# A minibinder against a thioredoxin-like fold protein

The surface this binder covers is built mostly from loops. A largely hydrophobic stretch offers both side chains and exposed backbone, and beside it lie a tyrosine-bearing loop, the start of a helix and an aspartate. The target is a thioredoxin-like fold domain-containing protein from Pseudomonadota, possibly just one domain of it, and the binder has 88 residues. All structures and outcomes here are computed, and none has been measured.

Target sequence: MMRFFLQRFLLVALLMASCAHASKINPALNFQFDGANAKEKNAVILILYTASYCHYCVRVKAEVFNHIADDPKYRNHIILREVIIDSENTLREFGGSIVDHPDFAKKRGVLIVPTLEIVNPNGHELAEPLVGAGISDFYGFYVEQRITDAVNQLNLEKNPS

Starting binder: MSKKKKGIFDKYFKDKEELEKFAKKLYEKYNLEKDDDAESPIGEGPPNSGLIYFNFKYKGKFATLPVDEDATAEEIEEAVKKAVKLLD

A model of the two together, with the target as the first chain:
Amino acid sequence: MMRFFLQRFLLVALLMASCAHASKINPALNFQFDGANAKEKNAVILILYTASYCHYCVRVKAEVFNHIADDPKYRNHIILREVIIDSENTLREFGGSIVDHPDFAKKRGVLIVPTLEIVNPNGHELAEPLVGAGISDFYGFYVEQRITDAVNQLNLEKNPS
Amino acid sequence: MSKKKKGIFDKYFKDKEELEKFAKKLYEKYNLEKDDDAESPIGEGPPNSGLIYFNFKYKGKFATLPVDEDATAEEIEEAVKKAVKLLD
């Protein structure tokens, strides 16, 4: 009789653990709202382009971007959004029009995934896009470099000489 | 005689051997590498999406290129050429 309860408890724990591995990156819904929030917070916007069944994308999200999303060091300096280039999801883009994620990505010249773009509140690039994925240790370093470059560039835009 | 397509094998890629030959030609032409951990350079996109994924490594970077499942060999090659420029 005790084995019945232990087995059922383990099954519930396994299901809860599976839910704990869900992506922590919010899909893009409204870049006008994100832009307004980024301006208020003096933050940069990280746009991660993915595809639904892209295993490289799954890896970089799990190993790098989920950690960035939770890191208090970045929480007040970034807004992180996912654009899923093979989905039917829609978003309001920076100019206010409603488009789907594939058309948004195509308009911004994104063909391959993963791609990271970092933009100011108006959707203008602040650093060179990071195209493709490397192994996780080096990729995370490159992502942090791009964030640093983007923050520096945003500060220059606010304090021009 | 119009029949609806089903998957990437119905028009140009009916055969795993032909698909791998096509991928190998692209890898050689554009200096791409196969991901050693991948079973195939070609994956399927979401069910009913009409997309296939072309997976590759280039200059140490891993990339997935979604293309239409009914794309011609020439259309896929053009997409690969553009993708390589983005990775450069």
């Amino acid at each position: 009789m005790m084995r019945f309860f232990l087995q059922r408890f383990l099954l519930v724990a396994l299901l809860m653990a599976s839910c704990a591995h869900a992506s922590k990156i919010n899909p893009a819904l409204n870049f006008q709202f994100d832009g307004a929030n980024a301006k208020e917070k003096n933050a940069v916007i990280l746009i991660l382009y993915t595809a639904s069944y892209c295993h490289y994308c799954v890896r970089v999200k799990a190993e790098v971007f989920n950690h960035i999303a939770d890191d208090p060091k970045y929480r007040n300096h970034i807004i992180l959004r996912e654009v899923i280039i093979d989905s039917e999801n829609t978003l309001r883009e920076f100019g206010g029009s409603i488009v789907d994620h594939p058309d948004f990505a195509k308009k911004r010249g994104v063909l391959i995934v993963p791609t990271l773009e970092i933009v100011n509140p108006n959707g203008h690039e602040l650093a060179e896009p990071l195209v493709g994925a490397g192994i996780s240790d080096f990729y995370g370093f490159y992502v942090e470099q791009r964030i640093t470059d983007a923050v520096n560039q945003l500060n220059l835009e606010k304090n021009p000489s | 005689m119009s029949k609806k397509k089903k998957g990437i094998f119905d028009k140009y890629f009916k055969d795993k051997e032909e698909l791998e030959k096509f991928a190998k030609k692209l890898y050689e032409k554009y200096n791409l590498e196969k991901d050693d951990d991948a079973e195939s350079p070609i994956g399927e996109g979401p069910p009913n999406s009409g997309l296939i994924y072309f997976n590759f490594k280039y200059k140490g970077k891993f990339a997935t290129l979604p293309v239409d499942e009914d794309a011609t060999a020439e259309e896929i090659e053009e997409a690969v050429k553009k993708a390589v420029k983005l990775l450069d």

In the starting model, the binder's third strand runs along the target, with backbone hydrogen bonds from Phe62 to target Ala133 and from Thr64 to target Val113. Its second helix covers target Leu111, Ile112 and Val131. Binder Tyr53, on the second strand, hydrogen-bonds to target Asp86 and to the backbone of target Ser52 and Tyr53, while binder Asp35 hydrogen-bonds to target Tyr56. Each step alters the current lead, the best design so far, and is compared with it.

## Glu44Leu/Ala63Lys

With Glu44Leu/Ala63Lys, the complex is predicted to form far less readily. Glu44, on the first strand, only grazes target Tyr53, whereas Ala63, on the third, sits against target Ile112. The variant has no reliable placement on the target. A long, charged lysine beside that isoleucine is a plausible cause, but the two substitutions cannot be separated.

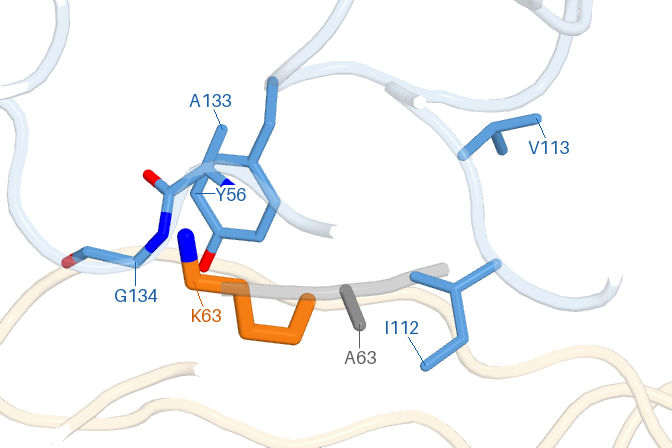
Ala63Lys near target Ile112, Val113 and Tyr56, with the old side chain in gray, the new one in orange and target residues in blue. The close-ups each come from a single predicted structure, whose polar contacts are dashed; only those that persist from model to model count as bonds in the text.

## Pro46Arg/Leu65Glu

The Pro46Arg/Leu65Glu variant's predicted binding falls far short of the current lead's. Pro46, in a loop, rests on target Tyr53 and Asp86, and Leu65, on the third strand, lies against target Leu111 and Ile112. With both replaced, the model finds no convincing complex. Burying a carboxylate among hydrophobic side chains is usually costly, though losing the proline may also matter.

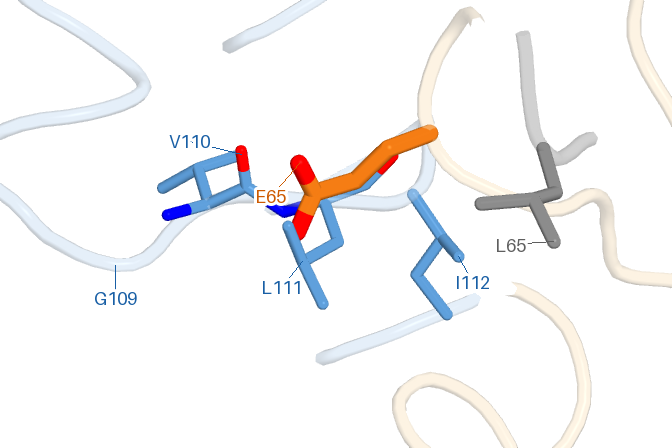
Leu65Glu, overlaid on the earlier design's pose, near target Leu111 and Ile112.

## Pro46Asn/Ala83Leu

Pro46Asn/Ala83Leu should come out far behind the current lead. Pro46 is again replaced, and Ala83, on the second helix at the fringe of target Leu111 and Ile112, grows considerably. How this variant would dock is unresolved. The loop may need proline's rigidity, the helix may lack room for leucine, or both.

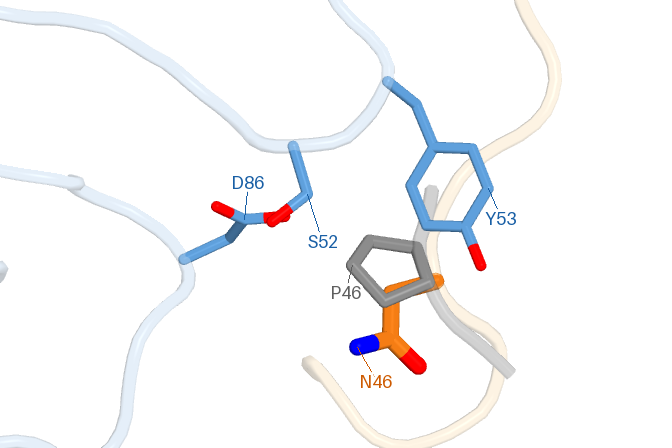
Pro46Asn near target Ser52, Tyr53 and Asp86.

## Thr64Ser

Upon Thr64Ser, the modelled complex forms much less readily. Serine keeps the backbone hydrogen bond to target Val113, but its packing shifts from that valine to target Cys54. Binder Asp35 also loses its hydrogen bond to target Tyr56, and Pro47 leaves target Tyr53. Threonine's branched side chain probably both fills space against the valine and steadies the strand.

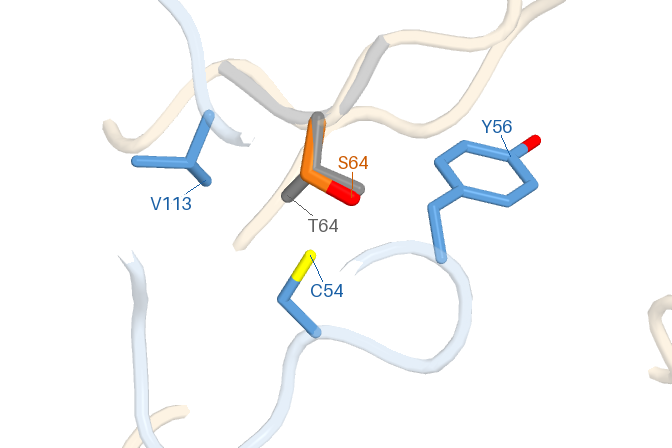
Thr64Ser near target Cys54, Tyr56 and Val113.

## Pro66Phe

Predicted binding for Pro66Phe is weaker than for the current lead. Pro66, on the third strand, touches target Ile85. Phenylalanine keeps that contact, reaches target Val113 and adds a backbone hydrogen bond to target Leu111, and binder Asp68 gains a salt bridge to target Lys106. However, binder Tyr53 and Pro47 lose some of their hold on the loop around target Tyr53, which suggests that the ring shifts the binder at a net cost.

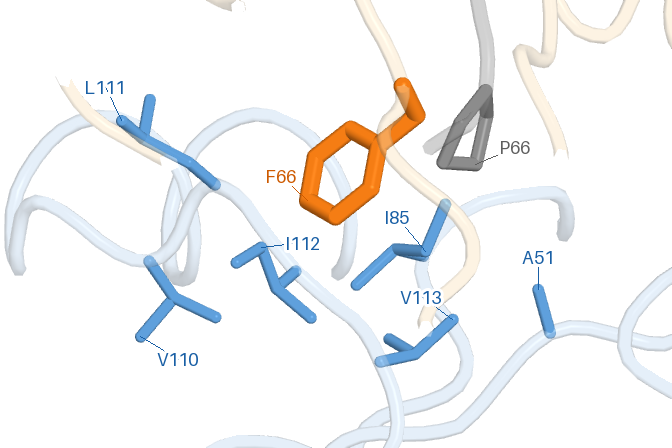
Pro66Phe near target Ile85, Leu111 and Val113.

## Phe62Thr

Phe62Thr is expected to trail the current lead. Like phenylalanine, threonine at this third-strand position touches target Tyr56 and keeps the backbone hydrogen bond to target Ala133. The partners are unchanged, so they do not explain the loss, although an aromatic ring presumably covers the tyrosine better.

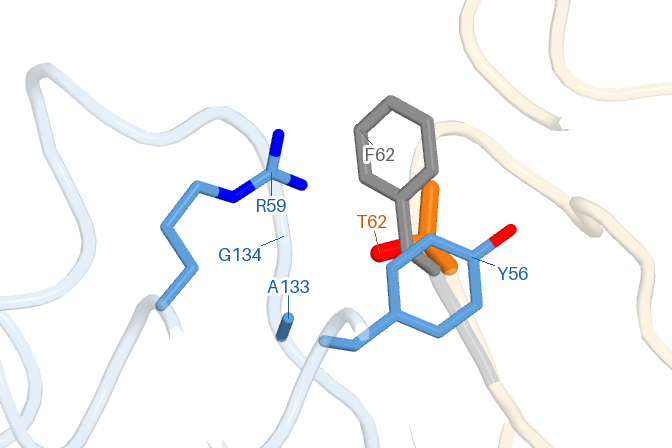
Phe62Thr near target Tyr56, Arg59, Ala133 and Gly134.

## Ala83Ile

With Ala83Ile, the complex is computed to form far less readily. Isoleucine reaches target Ile112 more fully than alanine does, but binder Leu86, a turn along the helix, comes away from target Leu111. Extra bulk may wedge the helix off the surface, a reading that also fits the earlier variant carrying Ala83Leu.

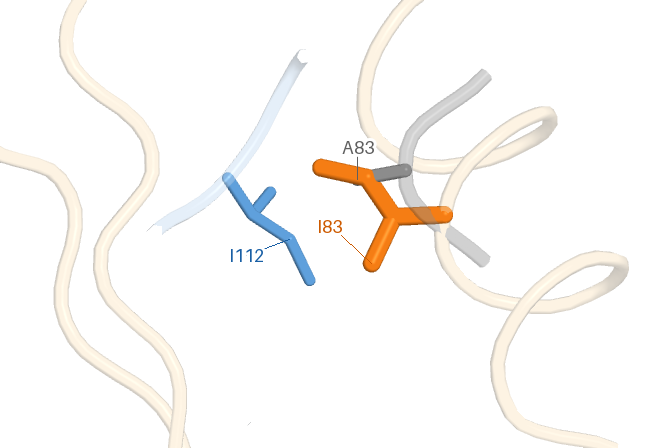
Ala83Ile near target Ile112.

## Ala63Gly

The Ala63Gly variant greatly underperforms the current lead in predicted binding. It removes the methyl group that meets target Ile112, and no dependable binding arrangement remains. Glycine also makes a strand more flexible. Together with the lysine variant, this suggests a site suited to a small nonpolar side chain.

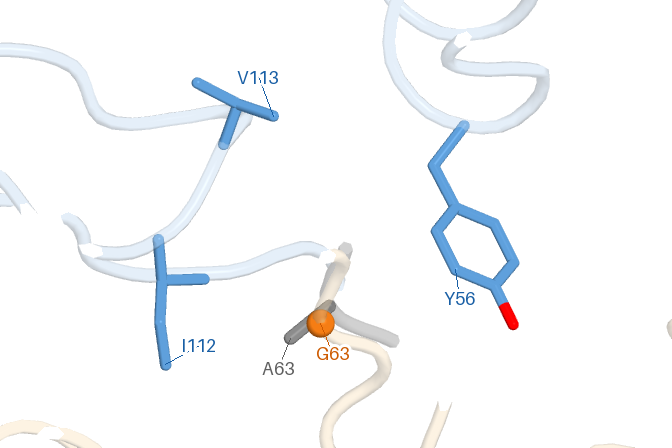
Ala63Gly near target Tyr56, Ile112 and Val113.

## Lys82Asp

Lys82Asp should come out about level with the current lead, and it is not kept. Either residue touches target Leu111 from the second helix. Since reversing the charge matters so little, this position is probably at the solvent-exposed rim.

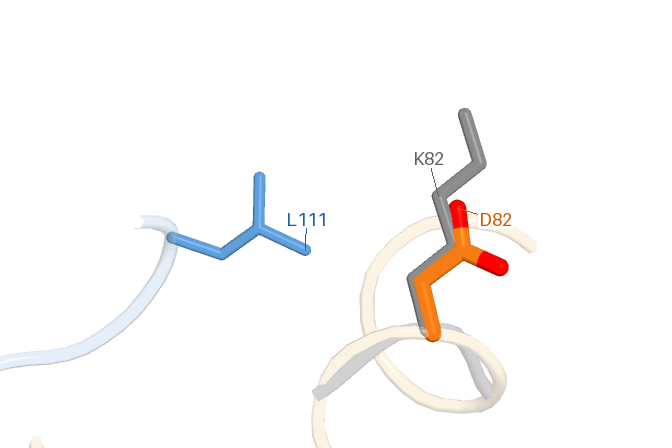
Lys82Asp near target Leu111.

## Leu86Phe

Upon Leu86Phe, the complex is predicted to form much less readily. Both side chains reach target Leu111 from the second helix, but in the variant binder Tyr53 loses touch with target Ala51. The rigid ring may fit less well than leucine, though the contacts hardly account for so large a drop.

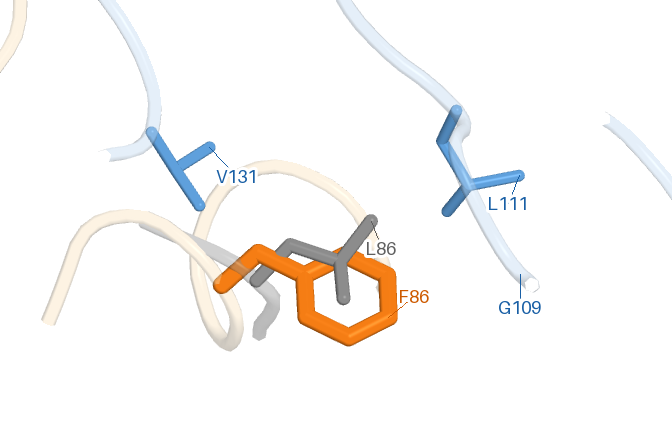
Leu86Phe near target Gly109, Leu111 and Val131.

## Leu51Val

Leu51Val outperforms the current lead in modelled binding and takes its place. On the second strand, leucine leans on target Asp86, whereas valine meets target Tyr53. Binder Asn55 now reaches target Tyr56, and Ala83 settles against target Ile112. A shorter side chain that favors strands may let the binder seat more closely.

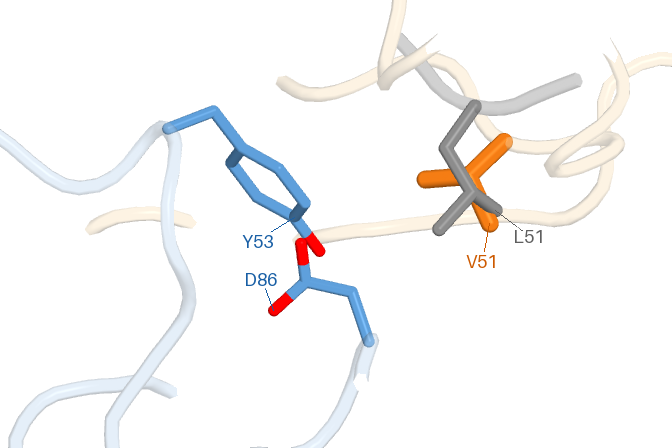
Leu51Val near target Tyr53 and Asp86.

## Asp10Gly

Asp10Gly is expected to finish roughly even with the current lead, which stays as it is. Neither residue at this loop position makes lasting contact with the target, consistent with the neutral result.

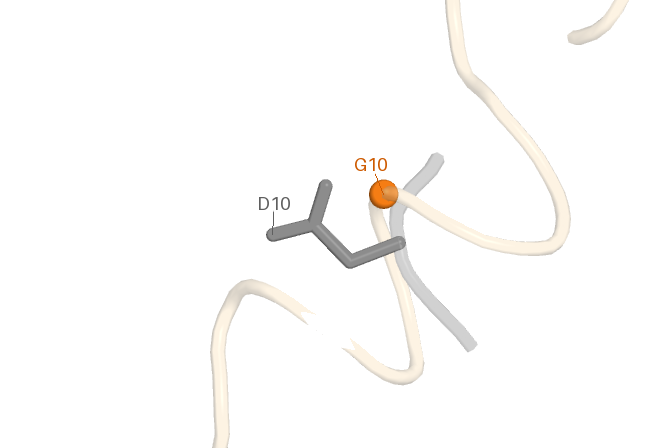
Asp10Gly, with no target residue close enough to be drawn.

## Asn55Phe

With Asn55Phe, the computed complex forms far less readily. Asparagine, on the second strand, lies against target Tyr56, but phenylalanine finds no stable partner. Binder Asp37 instead engages that tyrosine and forms a salt bridge with target Arg59, without making up the difference. The ring may be too large for the space beside the tyrosine.

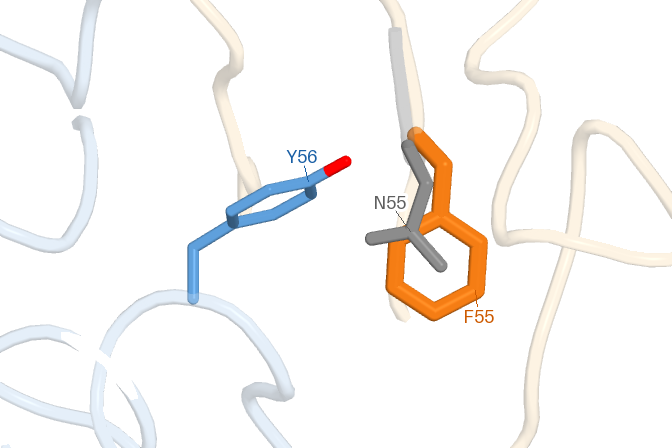
Asn55Phe near target Tyr56.

## Ala38Leu

Ala38Leu surpasses the current lead in predicted binding and is carried forward with Val51. Alanine in this loop has no persistent target contact, while leucine reaches target His55. Binder Val51 also picks up target Asp86, although Pro46 slips off target Tyr53 and Asn55 off target Tyr56. The gain plausibly comes from covering the histidine ring at an edge with room to spare.

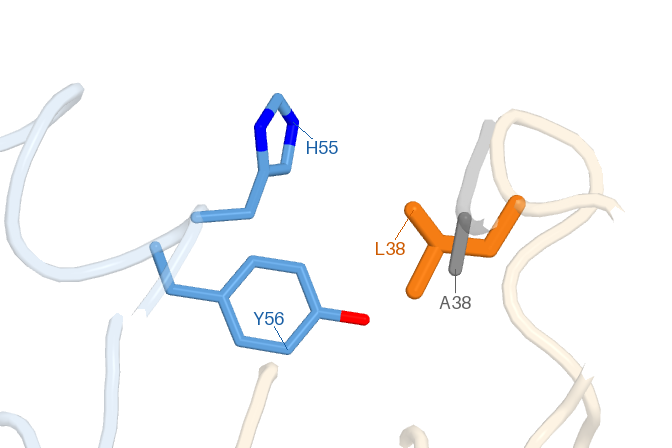
Ala38Leu near target His55 and Tyr56.

## Asp10Gly/Glu44Gln

Asp10Gly/Glu44Gln should come out ahead of the current lead, and both substitutions are kept. Position 10 remains clear of the target, and glutamine, like glutamate, only brushes target Tyr53. Binder Asn55 regains target Tyr56, while Phe62 packs less against target Ala133 and Gly134. These shifts offer no clear explanation. Asp10Gly alone is neutral in an earlier lead, which hints at Glu44Gln, but that substitution is never tried alone.

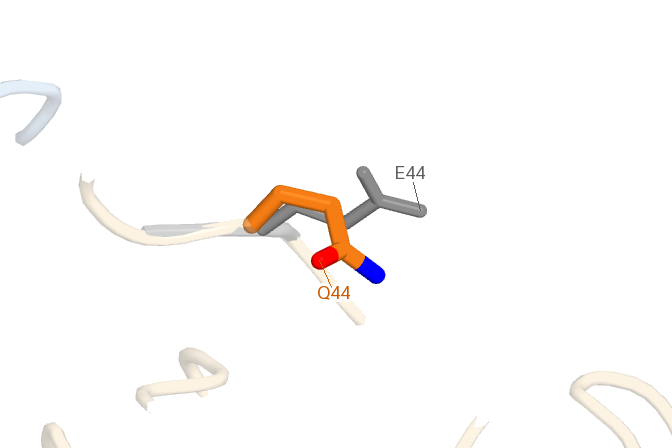
Glu44Gln, with no target residue close enough to be drawn.

## The resulting design

The best design overall carries Asp10Gly/Ala38Leu/Glu44Gln/Leu51Val. It is predicted to bind far better than the starting binder, with a confidently modelled interface.

Final binder: MSKKKKGIFGKYFKDKEELEKFAKKLYEKYNLEKDDDLESPIGQGPPNSGVIYFNFKYKGKFATLPVDEDATAEEIEEAVKKAVKLLD

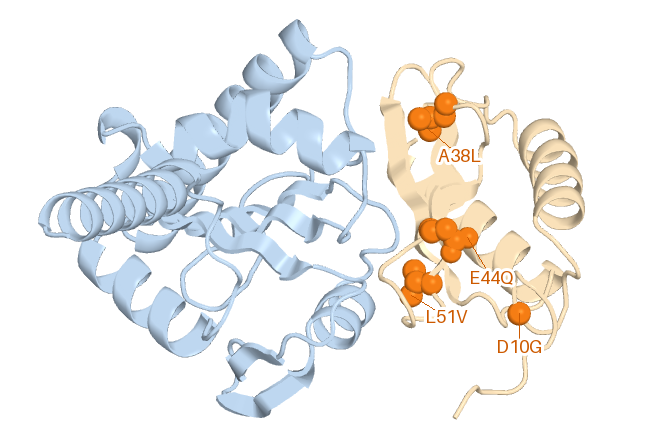
The whole final complex, with the target in pale blue, the binder in pale orange and side chains that differ from the start as orange spheres.

## What this target wants

The predictions favor a binder strand that hydrogen-bonds to the backbone of target Val113 and Ala133, with closely fitted side chains: aromatic Phe62 against target Tyr56, small Ala63 against target Ile112, branched Thr64 against target Val113 and compact Pro66 against target Ile85. Binder Leu65, Ala83, Leu86 and Leu87 complete a nonpolar cover over target Leu111, Ile112 and Val131.

Around target Tyr53 and Asp86, the preferred arrangement has valine at binder position 51 alongside Pro46, Pro47 and the hydrogen-bonding binder Tyr53, though none of those three is varied alone. Binder Asp35 and Asn55 meet target Tyr56, and leucine at position 38 extends the interface to target His55. Positions 10 and 82 tolerate the changes tried.

The models argue against extra bulk at binder positions 55, 66, 83 and 86, and against trimming 62, 63 or 64. Charges at 63 and 65 also look risky, although that evidence comes only from paired substitutions.